The starting design is a nanobody (VHH) of 122 residues, and the modelling cannot say with confidence how it sits on its target, an antitoxin Xre/MbcA/ParS-like toxin-binding domain-containing protein from Limimaricola. All structures and binding effects here are computed, so experiments might show something different.

Target sequence: MTAQDLIRPDGTVALDALLAGLGLTEAELALALGMSQNSLATPPRSIALASQRKLRDFVEILMTVVPWAGSLPQAFDWFSTQPLASFGNRTAADLVRKGRAEAVKSHISRIAIGEYA

Starting design: QWQLVESGGGLVQAGGSLRLSCTASGFTFSSYNMGWYRQTAGNEREWVAAIFSNGRINYADSVKGRFTISRDNAKNTVYLQMNSLKPEDTAVYYCAAIEPVKGKLFSIKRYWGQGTPVTVSS

Modelled complex:
């Protein structure tokens, strides 16, 4: 599964494909991202821009980790459970829920090129 | 089978500019993260800049604001525009293709070019 499978040409997240790839319900995904379940239950075209941004950030983080983790569910396991020492042992999910997705993206990008390895 | 060839190095005065190129063959260039590294005699290679297959870019603090990395996937080429050069930038510059090691979280493998020397005179 590539990022192109999860992000439509108009820039919206293909939520049904994402949930299927993760093996999660809308409720489970909403909880992980700190979103209301109602924000995900609407048709994809009706999802608010702020919610779409959070979904895109989430997809970018997971797709960056997938080559090491092996699958979307395994990348999500890292996202939701792995303490990040650089962030006081908060998980990537903790940071995304607090609106700090760009800090997570920057951190994993630097690790991915061997700067902090 | 894998080949990365750097070019564009040379001698330049401090404050000057150089543009390095790295042309790839033998792999699907657009799917790889690409990086520039540099090395002075007797030292380990130092990371300088990287551009990810998704377009995300990172710079080492020592070059931020002076160097610009870019890629042209149609030409299988990654570039490093080096402005405001300092004598401290003198090194052999290496291009690398960066690949994750599946199953070893955040382990990477690098495939190196031959290097292109850059000398910045004071």
């Amino acid at each position: 599964m590539t990022a192109q499978d999860l992000i439509r040409p108009d820039g919206t997240v293909a939520l049904d494909a994402l949930l299927a790839g993760l093996g999660l319900t809308e409720a489970e995904l909403a909880l992980a991202l700190g979103m209301s379940q109602n924000s995900l239950a609407t048709p994809p075209r009706s999802i608010a821009l702020a919610s779409q941004r959070k979904l895109r950030d989430f997809v970018e983080i997971l797709m960056t980790v997938v080559p090491w983790a092996g699958s979307l569910p395994q990348a999500f396991d890292w996202f939701s459970t792995q303490p990040l020492a650089s962030f006081g042992n908060r998980t990537a999910a903790d940071l995304v829920r607090k609106g700090r997705a760009e800090a997570v993206k920057s951190h994993i990008s630097r690790i991915a090129i061997g700067e902090y390895a | 089978q894998w080949q990365l060839v750097e070019s564009g190095g040379g001698l330049v005065q401090a404050g000057g500019s150089l543009r390095l190129s790295c042309t790839a063959s033998g792999f699907t260039f657009s799917s790889y993260n690409m990086g520039w590294y540099r090395q002075t005699a007797g030292n380990e290679r130092e990371w300088v800049a990287a551009i990810f297959s998704n377009g995300r870019i990172n710079y080492a603090d020592s070059v931020k604001g002076r160097f610009t990395i870019s890629r042209d996937n149609a030409k299988n080429t990654v570039y490093l525009q080096m402005n405001s050069l300092k004598p401290e930038d003198t090194a052999v510059y290496y291009c690398a293709a960066i690949e994750p090691v599946k199953g070893k979280l955040f382990s990477i493998k690098r495939y190196w070019g031959q290097g292109t020397p850059v000398t910045v005179s004071s």

Numbering is sequential along each chain, with no antibody scheme. Every replacement is made in the binder, and each variant is built on and compared with the incumbent, the best design so far.

## Variant 1: L105W

With L105W, is the binder predicted to become less sticky toward the target?

Result: No, it is predicted to become far stickier, and this variant is the new incumbent. With leucine at this CDR3 position, the binder has no reliable placement. With tryptophan it has one, and the new side chain lies against target V65, W68, A69 and W78. The broad indole probably covers this hydrophobic patch better than leucine can.

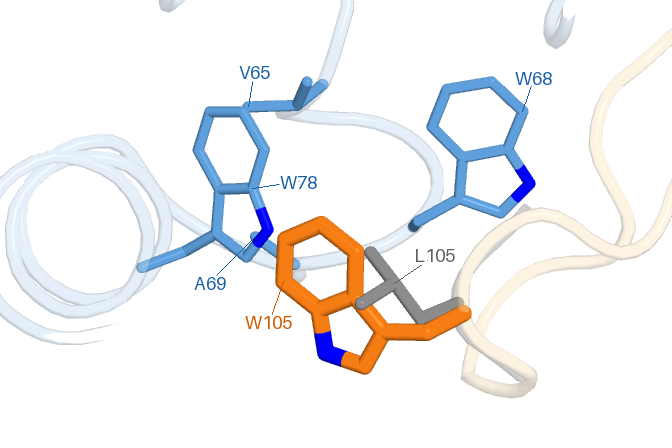
L105W with target V65, W68, A69 and W78, showing the old side chain in gray, the new one in orange and target residues in blue. These views use one predicted model apiece and draw its polar contacts as dashes; the text goes by what most predictions agree on, which may be fewer bonds.

## Variant 2: I98L and F106W

Does pairing I98L with F106W do anything to predicted binding?

Result: Yes, it greatly weakens predicted binding, and the incumbent stays. In the incumbent's CDR3, I98 touches target I113, while F106 meets target W68, W78 and I111. The variant cannot be placed with confidence. Both replacements remain hydrophobic, which suggests a problem of shape or size, but neither can be blamed alone.

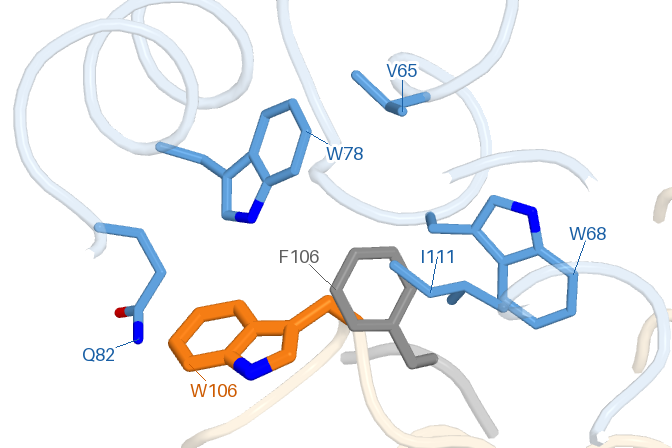
F106W beside target V65, W68, W78, Q82 and I111.

## Variant 3: R56G

If the R56G variant were made, would it be expected to lose grip?

Result: Yes, its modelled grip loosens, so arginine stays. R56 in CDR2 forms salt bridges with target E60 and E102 and rests against target K105, despite their like charges. Glycine keeps no steady contact. The attraction to the acidic side chains seems to outweigh any repulsion from the lysine.

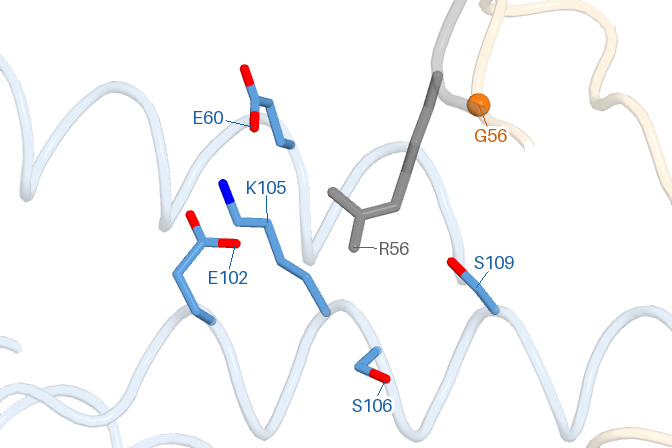
R56G with target E60, E102, K105, S106 and S109.

## Variant 4: P100Y

Should P100Y be avoided?

Result: Yes, predicted binding drops, and proline is retained. P100 in CDR3 sits against target P67 and W68. Tyrosine keeps both and also reaches target A112, so the contacts do not explain the loss. Proline's rigid ring may help hold the loop in a useful shape.

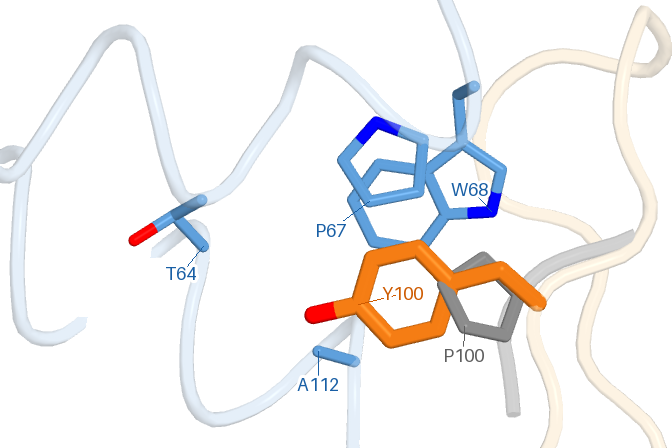
P100Y near target T64, P67, W68 and A112.

## Variant 5: R110M

In which direction does R110M push computed binding?

Result: Steeply downward in the prediction, leaving the incumbent in place. The binder's R110, in CDR3, hydrogen-bonds to the backbone of target G114 and leans on target A117. With methionine, no dependable pose emerges. Methionine is also long and flexible, but its side chain cannot donate a hydrogen bond, which may be what matters here.

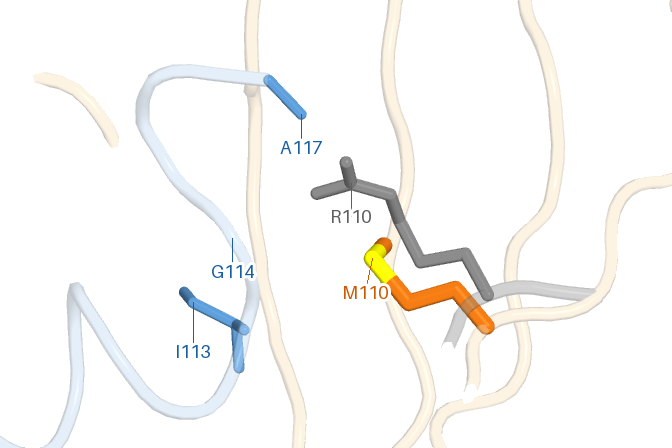
R110M laid onto the earlier design's pose, with target I113, G114 and A117.

## Variant 6: S107G

Does S107G make the binder less sticky in the model?

Result: Yes, it is predicted to be much less sticky, and the variant is dropped. S107 in CDR3 uses its backbone to hydrogen-bond with target W68, and glycine leaves the binder's position uncertain. Glycine could make the same bond, so that contact alone is no explanation. Added flexibility may unsettle the loop.

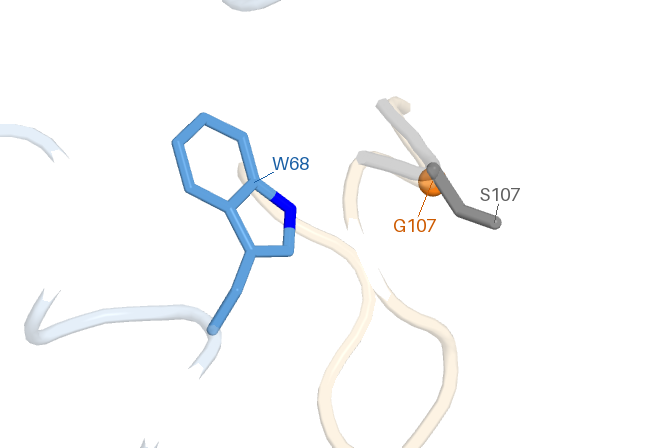
S107G next to target W68.

## Variant 7: A50M

Does A50M affect binding at all?

Result: Yes, computed binding is far weaker, so alanine remains. A50 in CDR2 touches target I113 with a side chain that is only a methyl group. The methionine variant finds no convincing fit, plausibly because a longer side chain takes up room that the target's isoleucine needs.

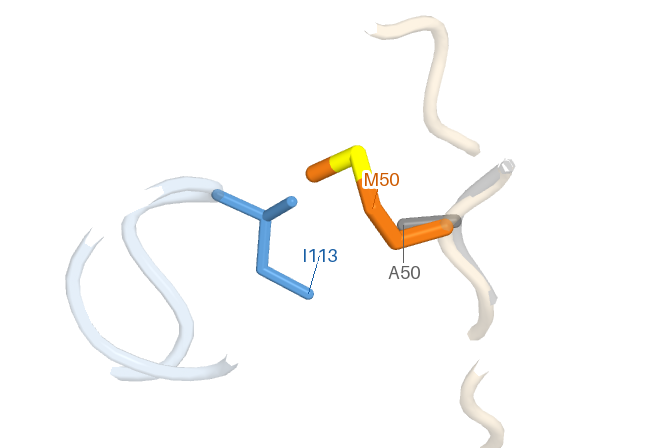
A50M overlaid on the earlier design's pose, beside target I113.

## Variant 8: I98T and F106Y

Would a variant carrying I98T and F106Y lose grip on the target?

Result: Yes, its predicted grip loosens greatly, and neither replacement is kept. Binder I98 and F106 meet nonpolar partners, target I113 for the first and target W68, W78 and I111 for the second. The variant has no trustworthy placement. Each replacement brings a hydroxyl that could be costly to bury, though their effects cannot be separated.

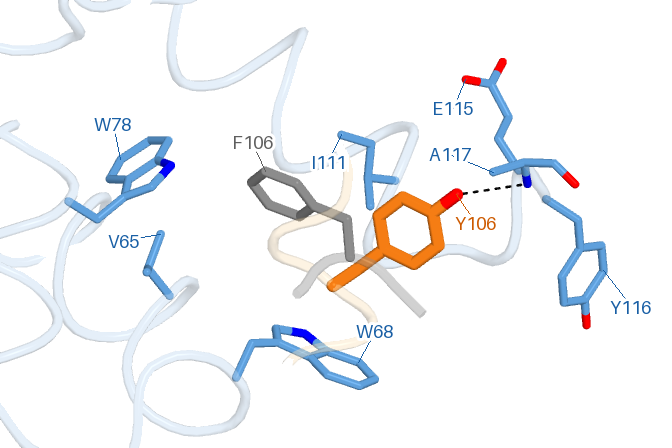
F106Y among target residues including V65, W68, W78 and I111.

## Variant 9: K102I and S107D

Should the combination of K102I and S107D be avoided?

Result: Yes, modelled binding drops sharply, and the incumbent stands. In CDR3, K102 only grazes target P67, while the backbone of S107 bonds to target W68. After the replacements, the binding arrangement is uncertain. These contacts offer no clear cause, and either change could be responsible.

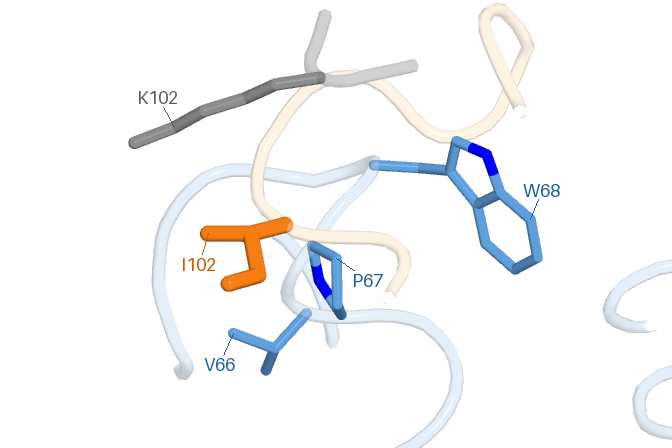
K102I superimposed on the earlier design's pose, with target V66, P67 and W68.

## Variant 10: I98R

Which way does I98R move predicted binding?

Result: Predicted binding moves far downward, so isoleucine stays. Binder I98 gives target I113 a compact hydrophobic partner, whereas the arginine variant cannot be positioned reliably. A long, charged side chain is probably hard to accommodate against this nonpolar residue.

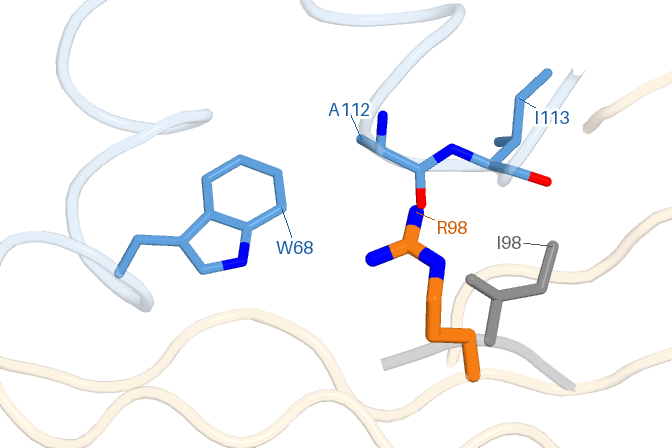
I98R laid onto the earlier design's pose, near target W68, A112 and I113.

## Variant 11: W105F

With W105F, is the binder expected to become less sticky?

Result: Yes, far less sticky by prediction, and tryptophan is retained. Binder W105 spans target V65, W68, A69 and W78. Phenylalanine, like the original leucine, leaves the pose in doubt. An aromatic ring alone seems insufficient in this design, and the larger surface of the indole may be the difference.

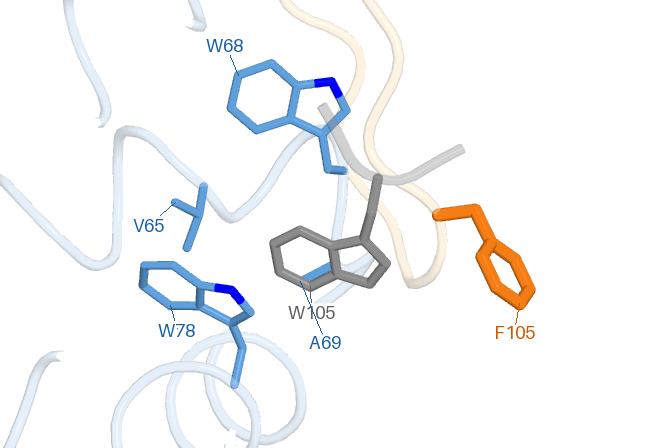
W105F overlaid on the earlier design's pose, with target V65, W68, A69 and W78.

## Variant 12: I98F and S107Y

Do I98F and S107Y together do anything to binding?

Result: Yes, they severely weaken predicted binding and are discarded. In the incumbent, I98 lies against target I113 and the S107 backbone bonds to target W68. The variant yields no credible placement. Either bulky ring might crowd the interface or distort CDR3, and the pair does not reveal which.

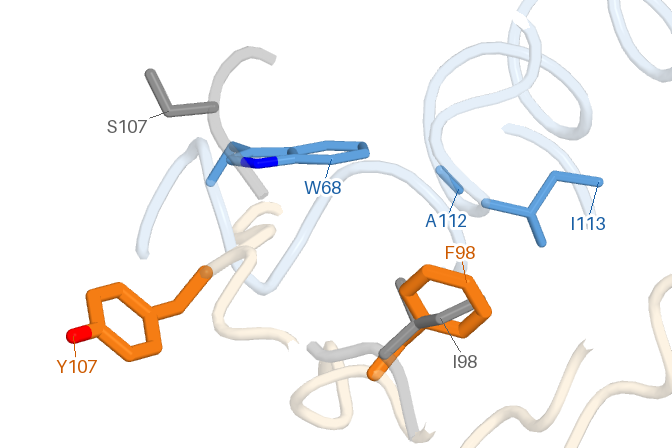
I98F and S107Y laid onto the earlier design's pose, with target W68, A112 and I113.

## Variant 13: F106G and S107E

Would a variant carrying F106G and S107E lose its hold on the target?

Result: No, its predicted hold tightens, and it becomes the incumbent. Binder F106 presses against target W68, W78 and I111, while glycine only brushes W68 and I111. Binder E107 keeps serine's backbone hydrogen bond to target W68.

Elsewhere, binder N58 gains contact with target I113, and binder W105 leaves target V65 and A69 while reaching target I111. Binder R56 no longer rests on target K105. Removing the phenyl ring may let the interface settle differently, but the credit belongs to the pair.

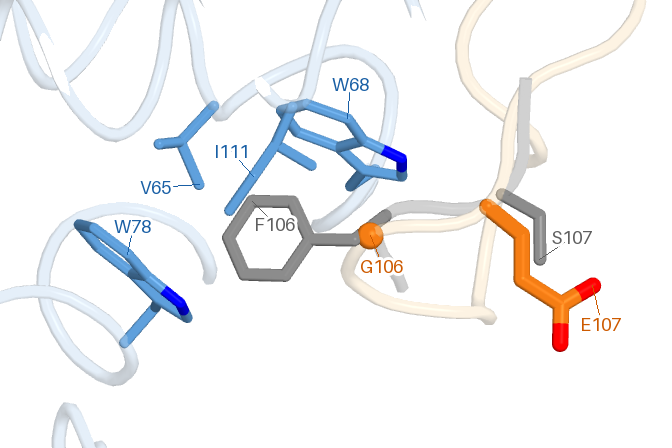
F106G and S107E with target V65, W68, W78 and I111.

## Variant 14: I98S

Is I98S a replacement to avoid?

Result: Yes, computed binding falls a long way, and the incumbent is unchanged. Binder I98 still contacts target I113, and with serine the model loses confidence in the pose. A small, polar side chain probably leaves the target's isoleucine poorly covered.

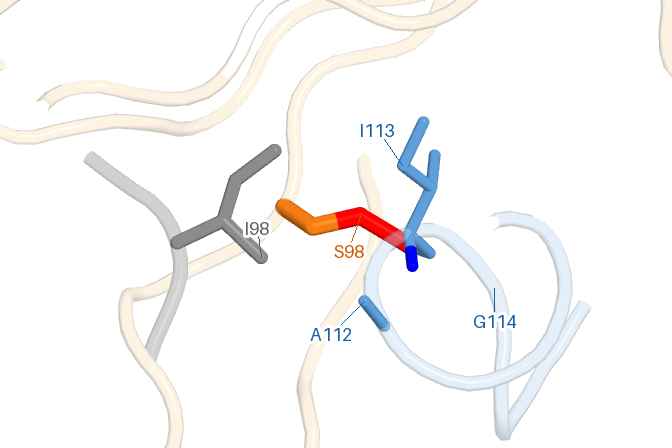
I98S beside target A112, I113 and G114.

## Variant 15: R56S and G103Y

In which direction do R56S and G103Y push binding?

Result: Strongly downward in the model, so neither is carried forward. In this incumbent, R56 forms a salt bridge with target E60, sits near target K105, and both touches and hydrogen-bonds to target S109. G103 in CDR3 bonds backbone to backbone with target W68. The variant has no secure placement. Lost charge pairing, crowding at the close backbone approach, or both could account for this.

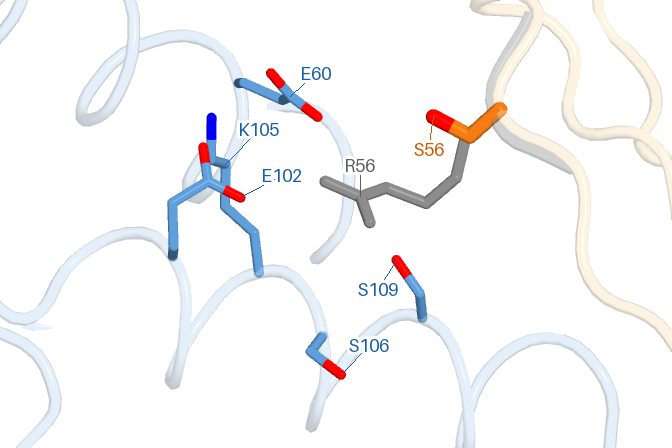
R56S superimposed on the earlier design's pose, with target E60, E102, K105, S106 and S109.

## Variant 16: F52L

Does F52L leave the binder less sticky toward the target?

Result: No, it is predicted to be stickier and takes over as the incumbent. F52 in CDR2 contacts target S109, A112 and I113, and leucine keeps S109 and I113. Binder N33 gains a hydrogen bond to the backbone of target A112, and binder R110 gains one to that of target I113. Binder R56 again rests on target K105. The smaller side chain may let these neighbors approach more closely.

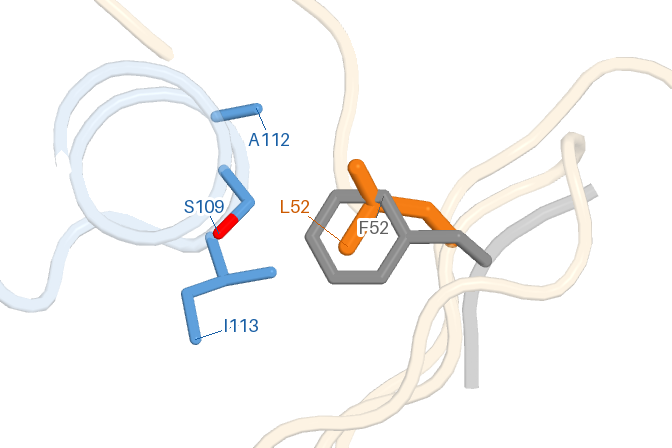
F52L with target S109, A112 and I113.

## Variant 17: I98V and W105F

Does combining I98V with W105F change binding at all?

Result: Yes, it weakens predicted binding, and the incumbent stays. Valine preserves the contact with target I113. Phenylalanine keeps target W68 and W78 and picks up V65, but lacks tryptophan's reach to Q82 and I111. Binder R110 also loses its hydrogen bond to the backbone of target I113. The earlier result for W105F alone makes the smaller ring a likely contributor, though valine's share is unknown.

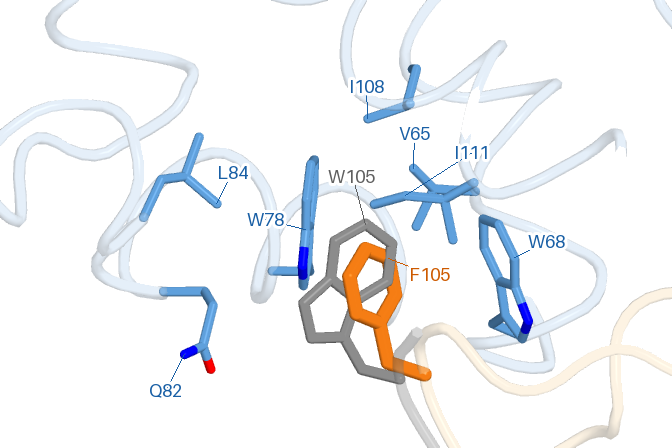
W105F among target residues including V65, W68, W78, Q82 and I111.

## What this target wants

The best design overall is variant 16, which carries F52L, L105W, F106G and S107E. It ranks far above the start in predicted binding, and its interface is modelled with moderate confidence.

Final design: QWQLVESGGGLVQAGGSLRLSCTASGFTFSSYNMGWYRQTAGNEREWVAAILSNGRINYADSVKGRFTISRDNAKNTVYLQMNSLKPEDTAVYYCAAIEPVKGKWGEIKRYWGQGTPVTVSS

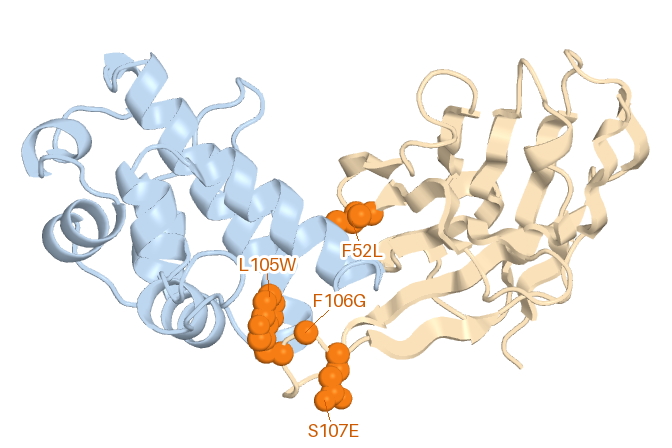
The whole final complex, with the target in pale blue, the binder in pale orange and side chains that differ from the start as orange spheres.

The predictions favor a binder that covers two hydrophobic areas. The first centers on target W68. Tryptophan is the best residue tried at binder position 105, where it reaches target W68, W78, Q82 and I111. Binder P100 adds a rigid contact with target P67 and W68, and the backbones of binder G103 and E107 hydrogen-bond to that same tryptophan. Binder G106 and E107 are favored as a pair.

The second centers on target I113, which is surrounded by binder W47, A50, L52, N58 and I98. Fit appears to count for more than bulk here, with alanine preferred at 50, leucine at 52 and isoleucine at 98. Binder N33, Y37 and R110 supply hydrogen bonds to the target backbone from A112 to G114, and arginine at binder position 56 pairs with target E60 and E102.

In the binder, the predictions argue against shrinking W105, putting serine or arginine at 98, lengthening A50 to methionine, and removing the arginine at 56 or 110. They also disfavor tyrosine at 100 and glycine at 107, where the shape of the loop may matter as much as the contacts.